# An antibody Fv against ribosomal protein bS16

Let's begin with an arginine. It sits in a proline-rich loop near the end of our target, small ribosomal subunit protein bS16 from the Patescibacteria group, and our starting antibody meets it with a glutamate.

Here is the target: MSASIRLSMMGKKKQPIFRIVVSETRYKRDGRPAAILGTYNPNITPPKLSLDKEAFEKWVKRGAIISDGLRKILPASPKRGEPEKNI

And here is the starting Fv: VH: QVQLLESGGKLVKPGGSLRLSCAASGFTFSDKEMIWIRQAPGKGLEWISYINDDGSTTIYADSLMGRFTISRDNAKNSLYLQMNSLRTEDTAVYYCARETSILYTNGLEFLIAKHWGQGTLVTVSS VL: DIVMTQSPLSLPVTPGEPASISCRSSQSLLDKYGVNRLEWYLQKPGQSPQLLIYLGDNRNSGVPDRFSGSGSGTDFTLKISRVEAEDAGVYYCMQALQFPRTFGGGTKVEIK

Here is the predicted structure of the unmutated complex.
Amino acid sequence: MSASIRLSMMGKKKQPIFRIVVSETRYKRDGRPAAILGTYNPNITPPKLSLDKEAFEKWVKRGAIISDGLRKILPASPKRGEPEKNI
Amino acid sequence: QVQLLESGGKLVKPGGSLRLSCAASGFTFSDKEMIWIRQAPGKGLEWISYINDDGSTTIYADSLMGRFTISRDNAKNSLYLQMNSLRTEDTAVYYCARETSILYTNGLEFLIAKHWGQGTLVTVSS
Amino acid sequence: DIVMTQSPLSLPVTPGEPASISCRSSQSLLDKYGVNRLEWYLQKPGQSPQLLIYLGDNRNSGVPDRFSGSGSGTDFTLKISRVEAEDAGVYYCMQALQFPRTFGGGTKVEIK
Repeated sequence: MSASIRLSMMGKKKQPIFRIVVSETRYKRDGRPAAILGTYNPNITPPKLSLDKEAFEKWVKRGAIISDGLRKILPASPKRGEPEKNI
Repeated sequence: QVQLLESGGKLVKPGGSLRLSCAASGFTFSDKEMIWIRQAPGKGLEWISYINDDGSTTIYADSLMGRFTISRDNAKNSLYLQMNSLRTEDTAVYYCARETSILYTNGLEFLIAKHWGQGTLVTVSS
Repeated sequence: DIVMTQSPLSLPVTPGEPASISCRSSQSLLDKYGVNRLEWYLQKPGQSPQLLIYLGDNRNSGVPDRFSGSGSGTDFTLKISRVEAEDAGVYYCMQALQFPRTFGGGTKVEIK
């Protein structure tokens, strides 16, 4: 089985809001993805990204291929957003 | 599959001590920050403690000051909560939970508690 | 500590009808990046809590899109557009801005 991680447009309203999904390239039954890992909204500034990084990395380890569209939106060097809590 | 399994909950008398364990599997435990949460019977959730990945940072709810100690053994994939000087108000189901990374807007990374154990019941009664 | 106040305490709902749960914090939950550090959890009867919403308005994977989070700063709302029987349980908000983390008191949603 091969799988890909890609952007999937939500709804058919031609709104460019996407889910980040895992799909099996061999079988696309009913269009349901194998997993939904996050969302991407390019319509706002800055573009809104939310991705379950652990689930994403697990699928890549299982051989899932990252689509070119997704690769272009992923940050190269993520920064920790957690505030310092030891005051 | 991520699994967290708490154990060690039992009936203890006030003033007693008890150590809870949380066995982790299905992920690289040493990379993950961990928390304890409790819930008294019929009551809401209470966050109680946090430990970072290597155990160098621990944080406790103010109400527990000095009585509980969170620790971890990364070689055994285990999280612990040592509870001393137990009181009747410590009666609760105790949950362990694991933080998961979310990649967010502007390349920010956040941690959320996505994975929880089933809980273990501690009863403190005369 | 940041105090989290939920309302209502109990919310009976007819299946198929909307539900709305309020959470108010004693101080703003916007962090230095402008991100609302607010989470919503559901605890179904006899189960462990499960994460529904993080960072104010983001659904956790596997959470149906009938659940939505909104609000900013000190006032937050969880909405269920059409309640189903499986949505029964106790809903908690939690601030994730600072330690110690603190939960709201809970809202019990009952299906009539």

Every structure and binding change you'll meet is a model's prediction, not an observation. Numbering runs sequentially along each chain, so that arginine is target R80. Each round mutates the best design so far, the parent.

## Heavy-chain L to G at position 108

As a variant of the parent, L to G at position 108 is predicted to be a far weaker binder. This CDR-H3 leucine only grazes target K79 and G81, yet the mutant cannot be placed reliably. Perhaps glycine leaves the loop too flexible.

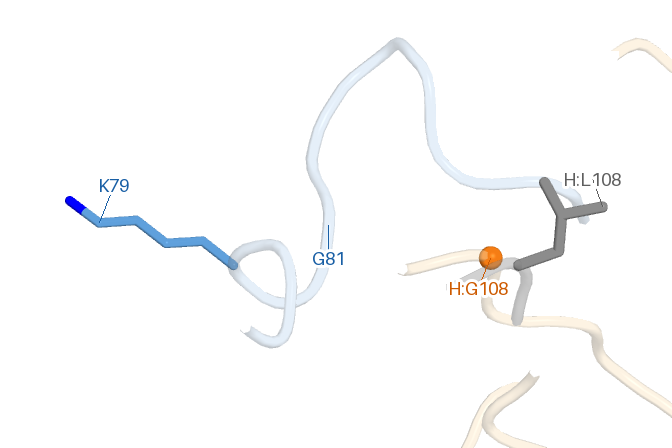
Heavy-chain L to G at position 108 beside target K79 and G81, with the old side chain gray, the new one orange and target residues blue. Dashes in these pictures mark polar contacts in a single prediction; a bond that most other predictions lack is treated as absent in the text.

## Heavy-chain S to D at position 101

It seems that S to D at position 101 is unfavorable to predicted binding. The CDR-H3 serine rests against target K53, and their backbones hydrogen-bond. Aspartate might seem to suit a lysine neighbor, but no dependable pose emerges to explain the loss.

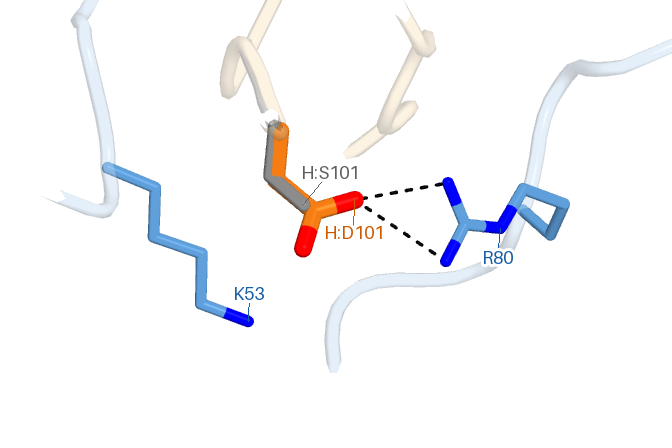
Heavy-chain S to D at position 101, with target K53 and R80.

## Heavy-chain L to K at position 103, light-chain R to K at position 101

Now, when it comes to these two lysines, modelled binding gets much worse. Heavy-chain L103 nestles among target L49, L51, P75 and P78, while light-chain R101 pairs with target E82. The mutant's placement is uncertain. A charge in that greasy pocket is plausibly costly, but we cannot separate the mutations.

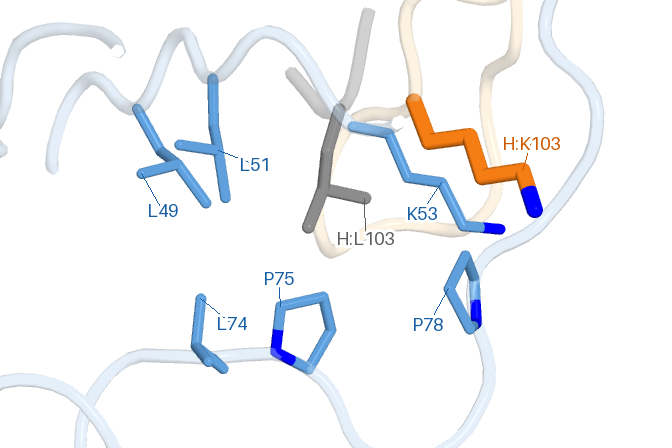
Heavy-chain L to K at position 103, laid onto the parent's pose near target L49, L51, P75 and P78.

## Heavy-chain G to K at position 107

If G to K at position 107 is introduced, the computed verdict is severe impairment. The CDR-H3 glycine makes a backbone hydrogen bond with target K79; the lysine variant finds no convincing fit. There may be no room for a side chain.

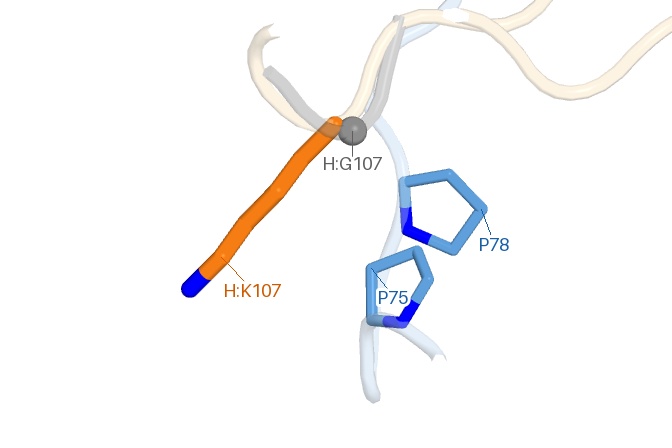
Heavy-chain G to K at position 107, with target P75 and P78.

## Heavy-chain N to Y at position 106

With N to Y at position 106, predicted binding deteriorates sharply. The CDR-H3 asparagine leans on target P46. Aromatic rings often stack well on proline, but this complex is too uncertain to interpret. Bulk may be the trouble.

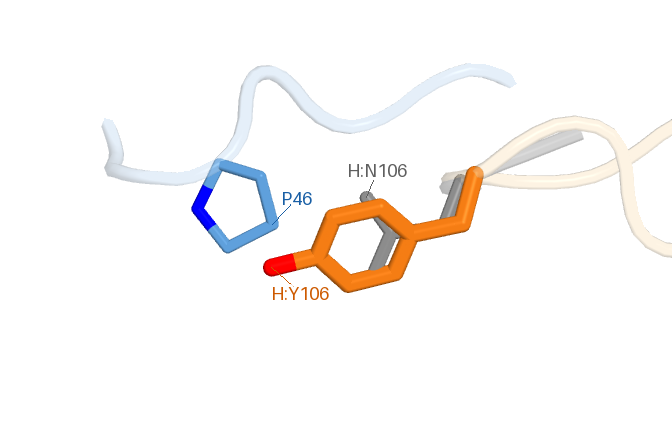
Heavy-chain N to Y at position 106, beside target P46.

## Light-chain R to Y at position 101

R to Y at position 101 makes a stronger predicted binder, and becomes our parent. Notice that this CDR-L3 position gives up its salt bridge to target E82, and tyrosine makes no steady contact.

Elsewhere, heavy-chain E109 gains packing and a salt bridge with target R80, and light-chain Q98 meets target E84. Heavy-chain Y104, E109 and L111 lose packing on target K48, K53 and E82, respectively. The benefit may come from the target loop settling differently.

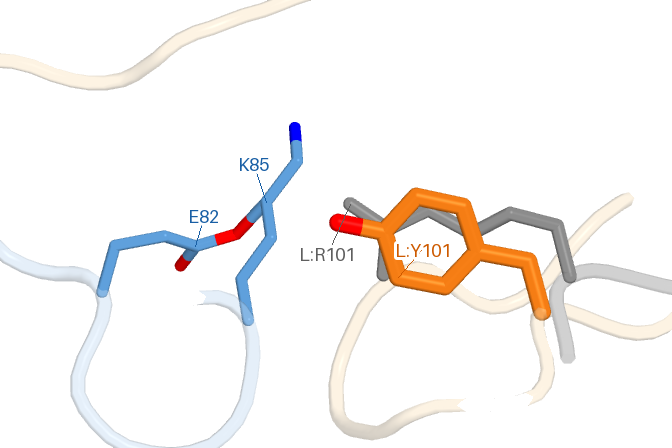
Light-chain R to Y at position 101, with target E82 and K85.

## Heavy-chain E to Y at position 109

Placed in the new parent, E to Y at position 109 looks highly unfavorable to modelled binding. This CDR-H3 glutamate bridges target K53 and R80, while its backbone bonds to target K79 and G81. Tyrosine yields no trustworthy pose, probably because a bulky, neutral ring cannot satisfy two positive charges.

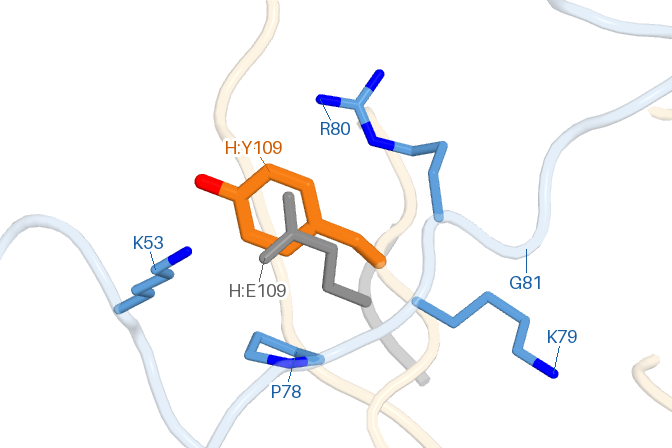
Heavy-chain E to Y at position 109, laid onto the parent's pose near target K53 and R80.

## Heavy-chain L to P at position 111

As for L to P at position 111, predicted binding gets better, and we carry it forward. Both residues lie against target R80. New hydrogen bonds join heavy-chain S101 to that arginine, and the backbone of light-chain F99 to that of target E84. Proline may stiffen CDR-H3 in a useful shape.

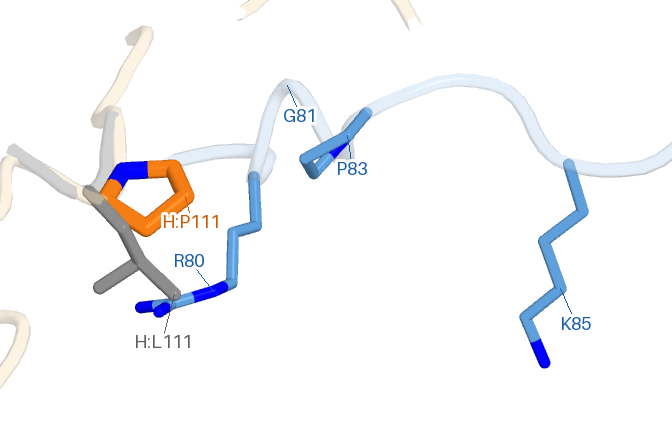
Heavy-chain L to P at position 111, with target R80, G81, P83 and K85.

## Heavy-chain L to N at position 108 and E to I at position 109

Introduce this pair, and the modelled verdict is major impairment. The leucine only brushes target P78 and K79, whereas the glutamate holds target K53 and R80. With no reliable mutant structure, I suspect the missing charge, though either mutation could contribute.

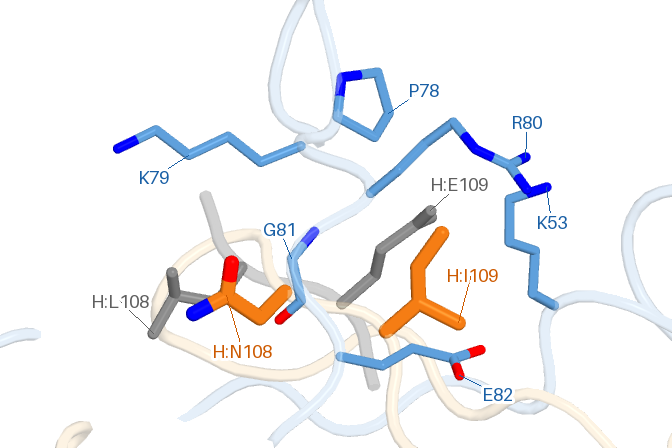
Heavy-chain L to N at position 108 and E to I at position 109, with target K53, P78, K79 and R80.

## Heavy-chain T to N at position 100

With T to N at position 100, computed binding holds about steady, so the parent stays. A CDR-H3 hydrogen bond to target E54 becomes simple packing, and heavy-chain K32 gains a salt bridge there. Meanwhile, heavy-chain S101 and E109 lose their polar links to target R80, and light-chain Y33 leaves target G81. These changes may roughly cancel.

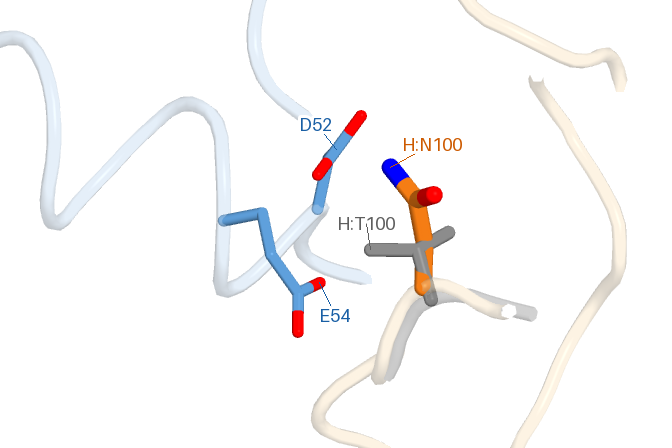
Heavy-chain T to N at position 100, with target D52 and E54.

## Heavy-chain L to F at position 103

The variant with L to F at position 103 is expected to bind far more weakly. Phenylalanine keeps leucine's backbone bond to target L51 and its packing on target L51, K53 and P78. It even adds target P75, while heavy-chain L108 settles against target K79. The contacts don't explain this loss; perhaps the ring fits awkwardly.

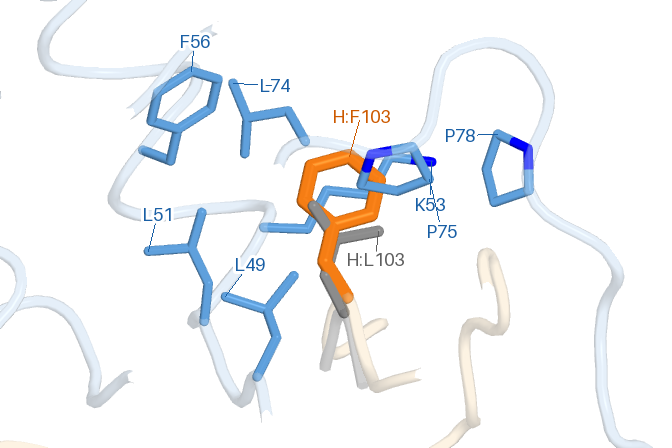
Heavy-chain L to F at position 103, among target L51, K53, P75 and P78.

## Heavy-chain E to Q at position 109 and P to E at position 111

Together, these mutations appear very unfavorable to predicted binding. Glutamine keeps the backbone bonds and hydrogen-bonds to target K53, but both salt bridges go. The new glutamate lies against target R80, as proline did, without pairing with its charge.

The two hydrogen bonds that arrived with proline vanish, as does light-chain Y33's contact with target G81. Lost charge and lost rigidity could both matter.

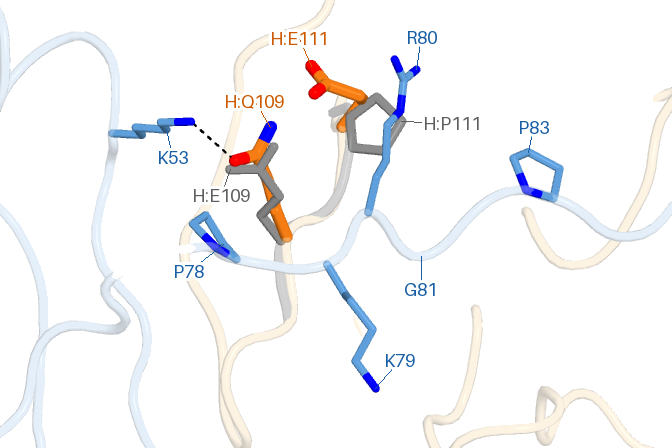
Heavy-chain E to Q at position 109 and P to E at position 111, with target K53, R80 and G81.

## Heavy-chain L to V at position 103

When it comes to L to V at position 103, modelled binding gets much worse. Valine keeps the backbone bond and touches target K53 and P75, but no longer packs against target L51 or P78. Heavy-chain T105 also loses target K48, and heavy-chain E109 its bridge to target R80. With both larger and smaller residues failing, the pocket seems selective for leucine's shape.

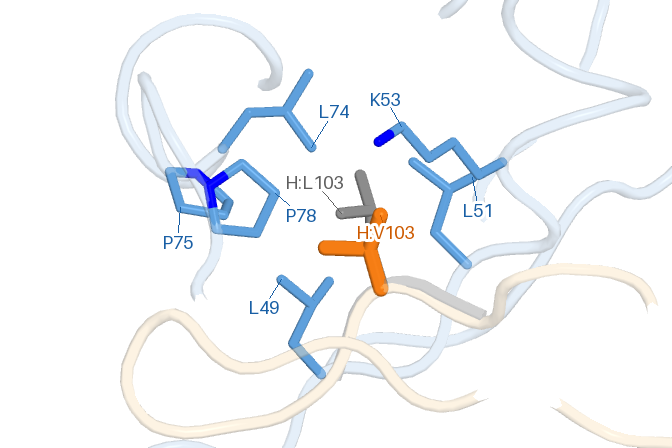
Heavy-chain L to V at position 103, among target L51, K53, P75 and P78.

## Heavy-chain S to D at position 101, in the current parent

If S to D at position 101 is introduced now, the prediction is essentially no change, and we keep serine. The target K53 contacts persist, the hydrogen bond to target R80 becomes a salt bridge, and light-chain Y33 slips off target G81. Earlier this mutation hurt; perhaps having the arginine within reach now offsets its cost.

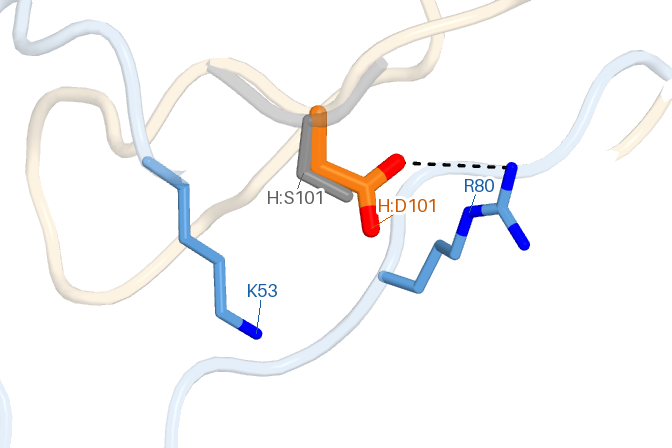
Heavy-chain S to D at position 101, with target K53 and R80.

## Heavy-chain R to K at position 98, light-chain L to K at position 97

With these two lysines, predicted binding improves over the parent, and both are kept. The heavy-chain lysine preserves CDR-H3's salt bridge to target E54, and the light-chain lysine preserves CDR-L3's backbone bond to target E84.

Around target E54, heavy-chain K32 gains a salt bridge, heavy-chain S101 adds a backbone hydrogen bond, and heavy-chain T100 trades its hydrogen bond for packing. That rearrangement may help, but neither mutation earns the credit alone.

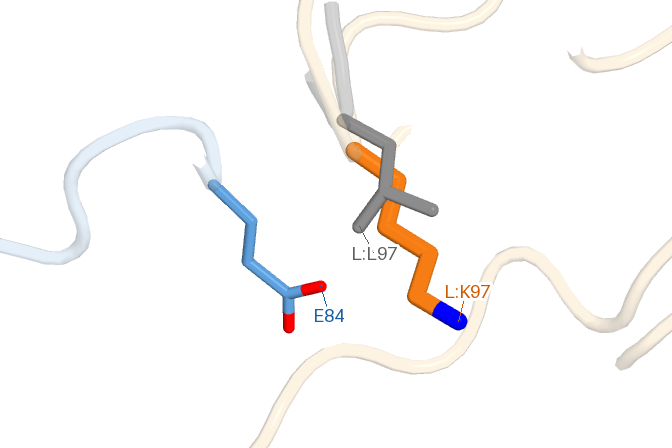
Light-chain L to K at position 97, beside target E84.

## What this target wants

Our best design carries heavy-chain K98 and P111 with light-chain K97 and Y101. Its interface is confidently modelled, and it is predicted to bind far better than the start.

Here it is: VH: QVQLLESGGKLVKPGGSLRLSCAASGFTFSDKEMIWIRQAPGKGLEWISYINDDGSTTIYADSLMGRFTISRDNAKNSLYLQMNSLRTEDTAVYYCAKETSILYTNGLEFPIAKHWGQGTLVTVSS VL: DIVMTQSPLSLPVTPGEPASISCRSSQSLLDKYGVNRLEWYLQKPGQSPQLLIYLGDNRNSGVPDRFSGSGSGTDFTLKISRVEAEDAGVYYCMQAKQFPYTFGGGTKVEIK

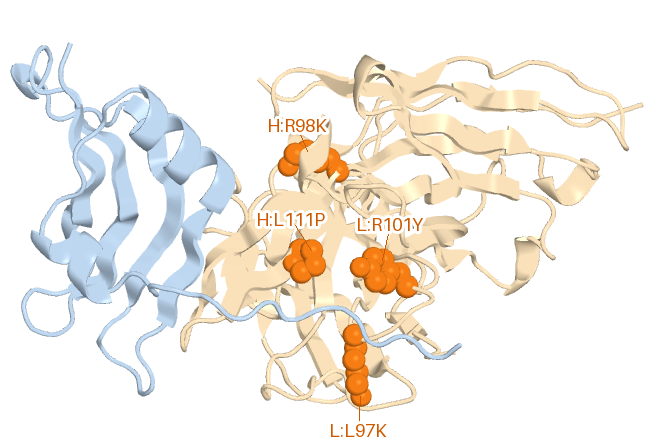
The whole final complex, with the target pale blue, the binder pale orange and side chains that differ from the start as orange spheres.

The predictions favor a CDR-H3 whose backbone pairs with target L49, L51, K53, K79 and G81. On the heavy chain, they favor leucine at 103 for the hydrophobic pocket, glutamate at 109 between target K53 and R80, and proline at 111 against that arginine. The best design also offers positive heavy-chain residues at 32 and 98 to target E54. On the light chain, tyrosine is preferred to arginine at 101, where it ends up against target P83.

The predictions argue against resizing heavy-chain L103, removing heavy-chain E109's charge, enlarging heavy-chain N106 or G107, or trimming heavy-chain L108 to glycine. Here, shape seems to matter as much as charge.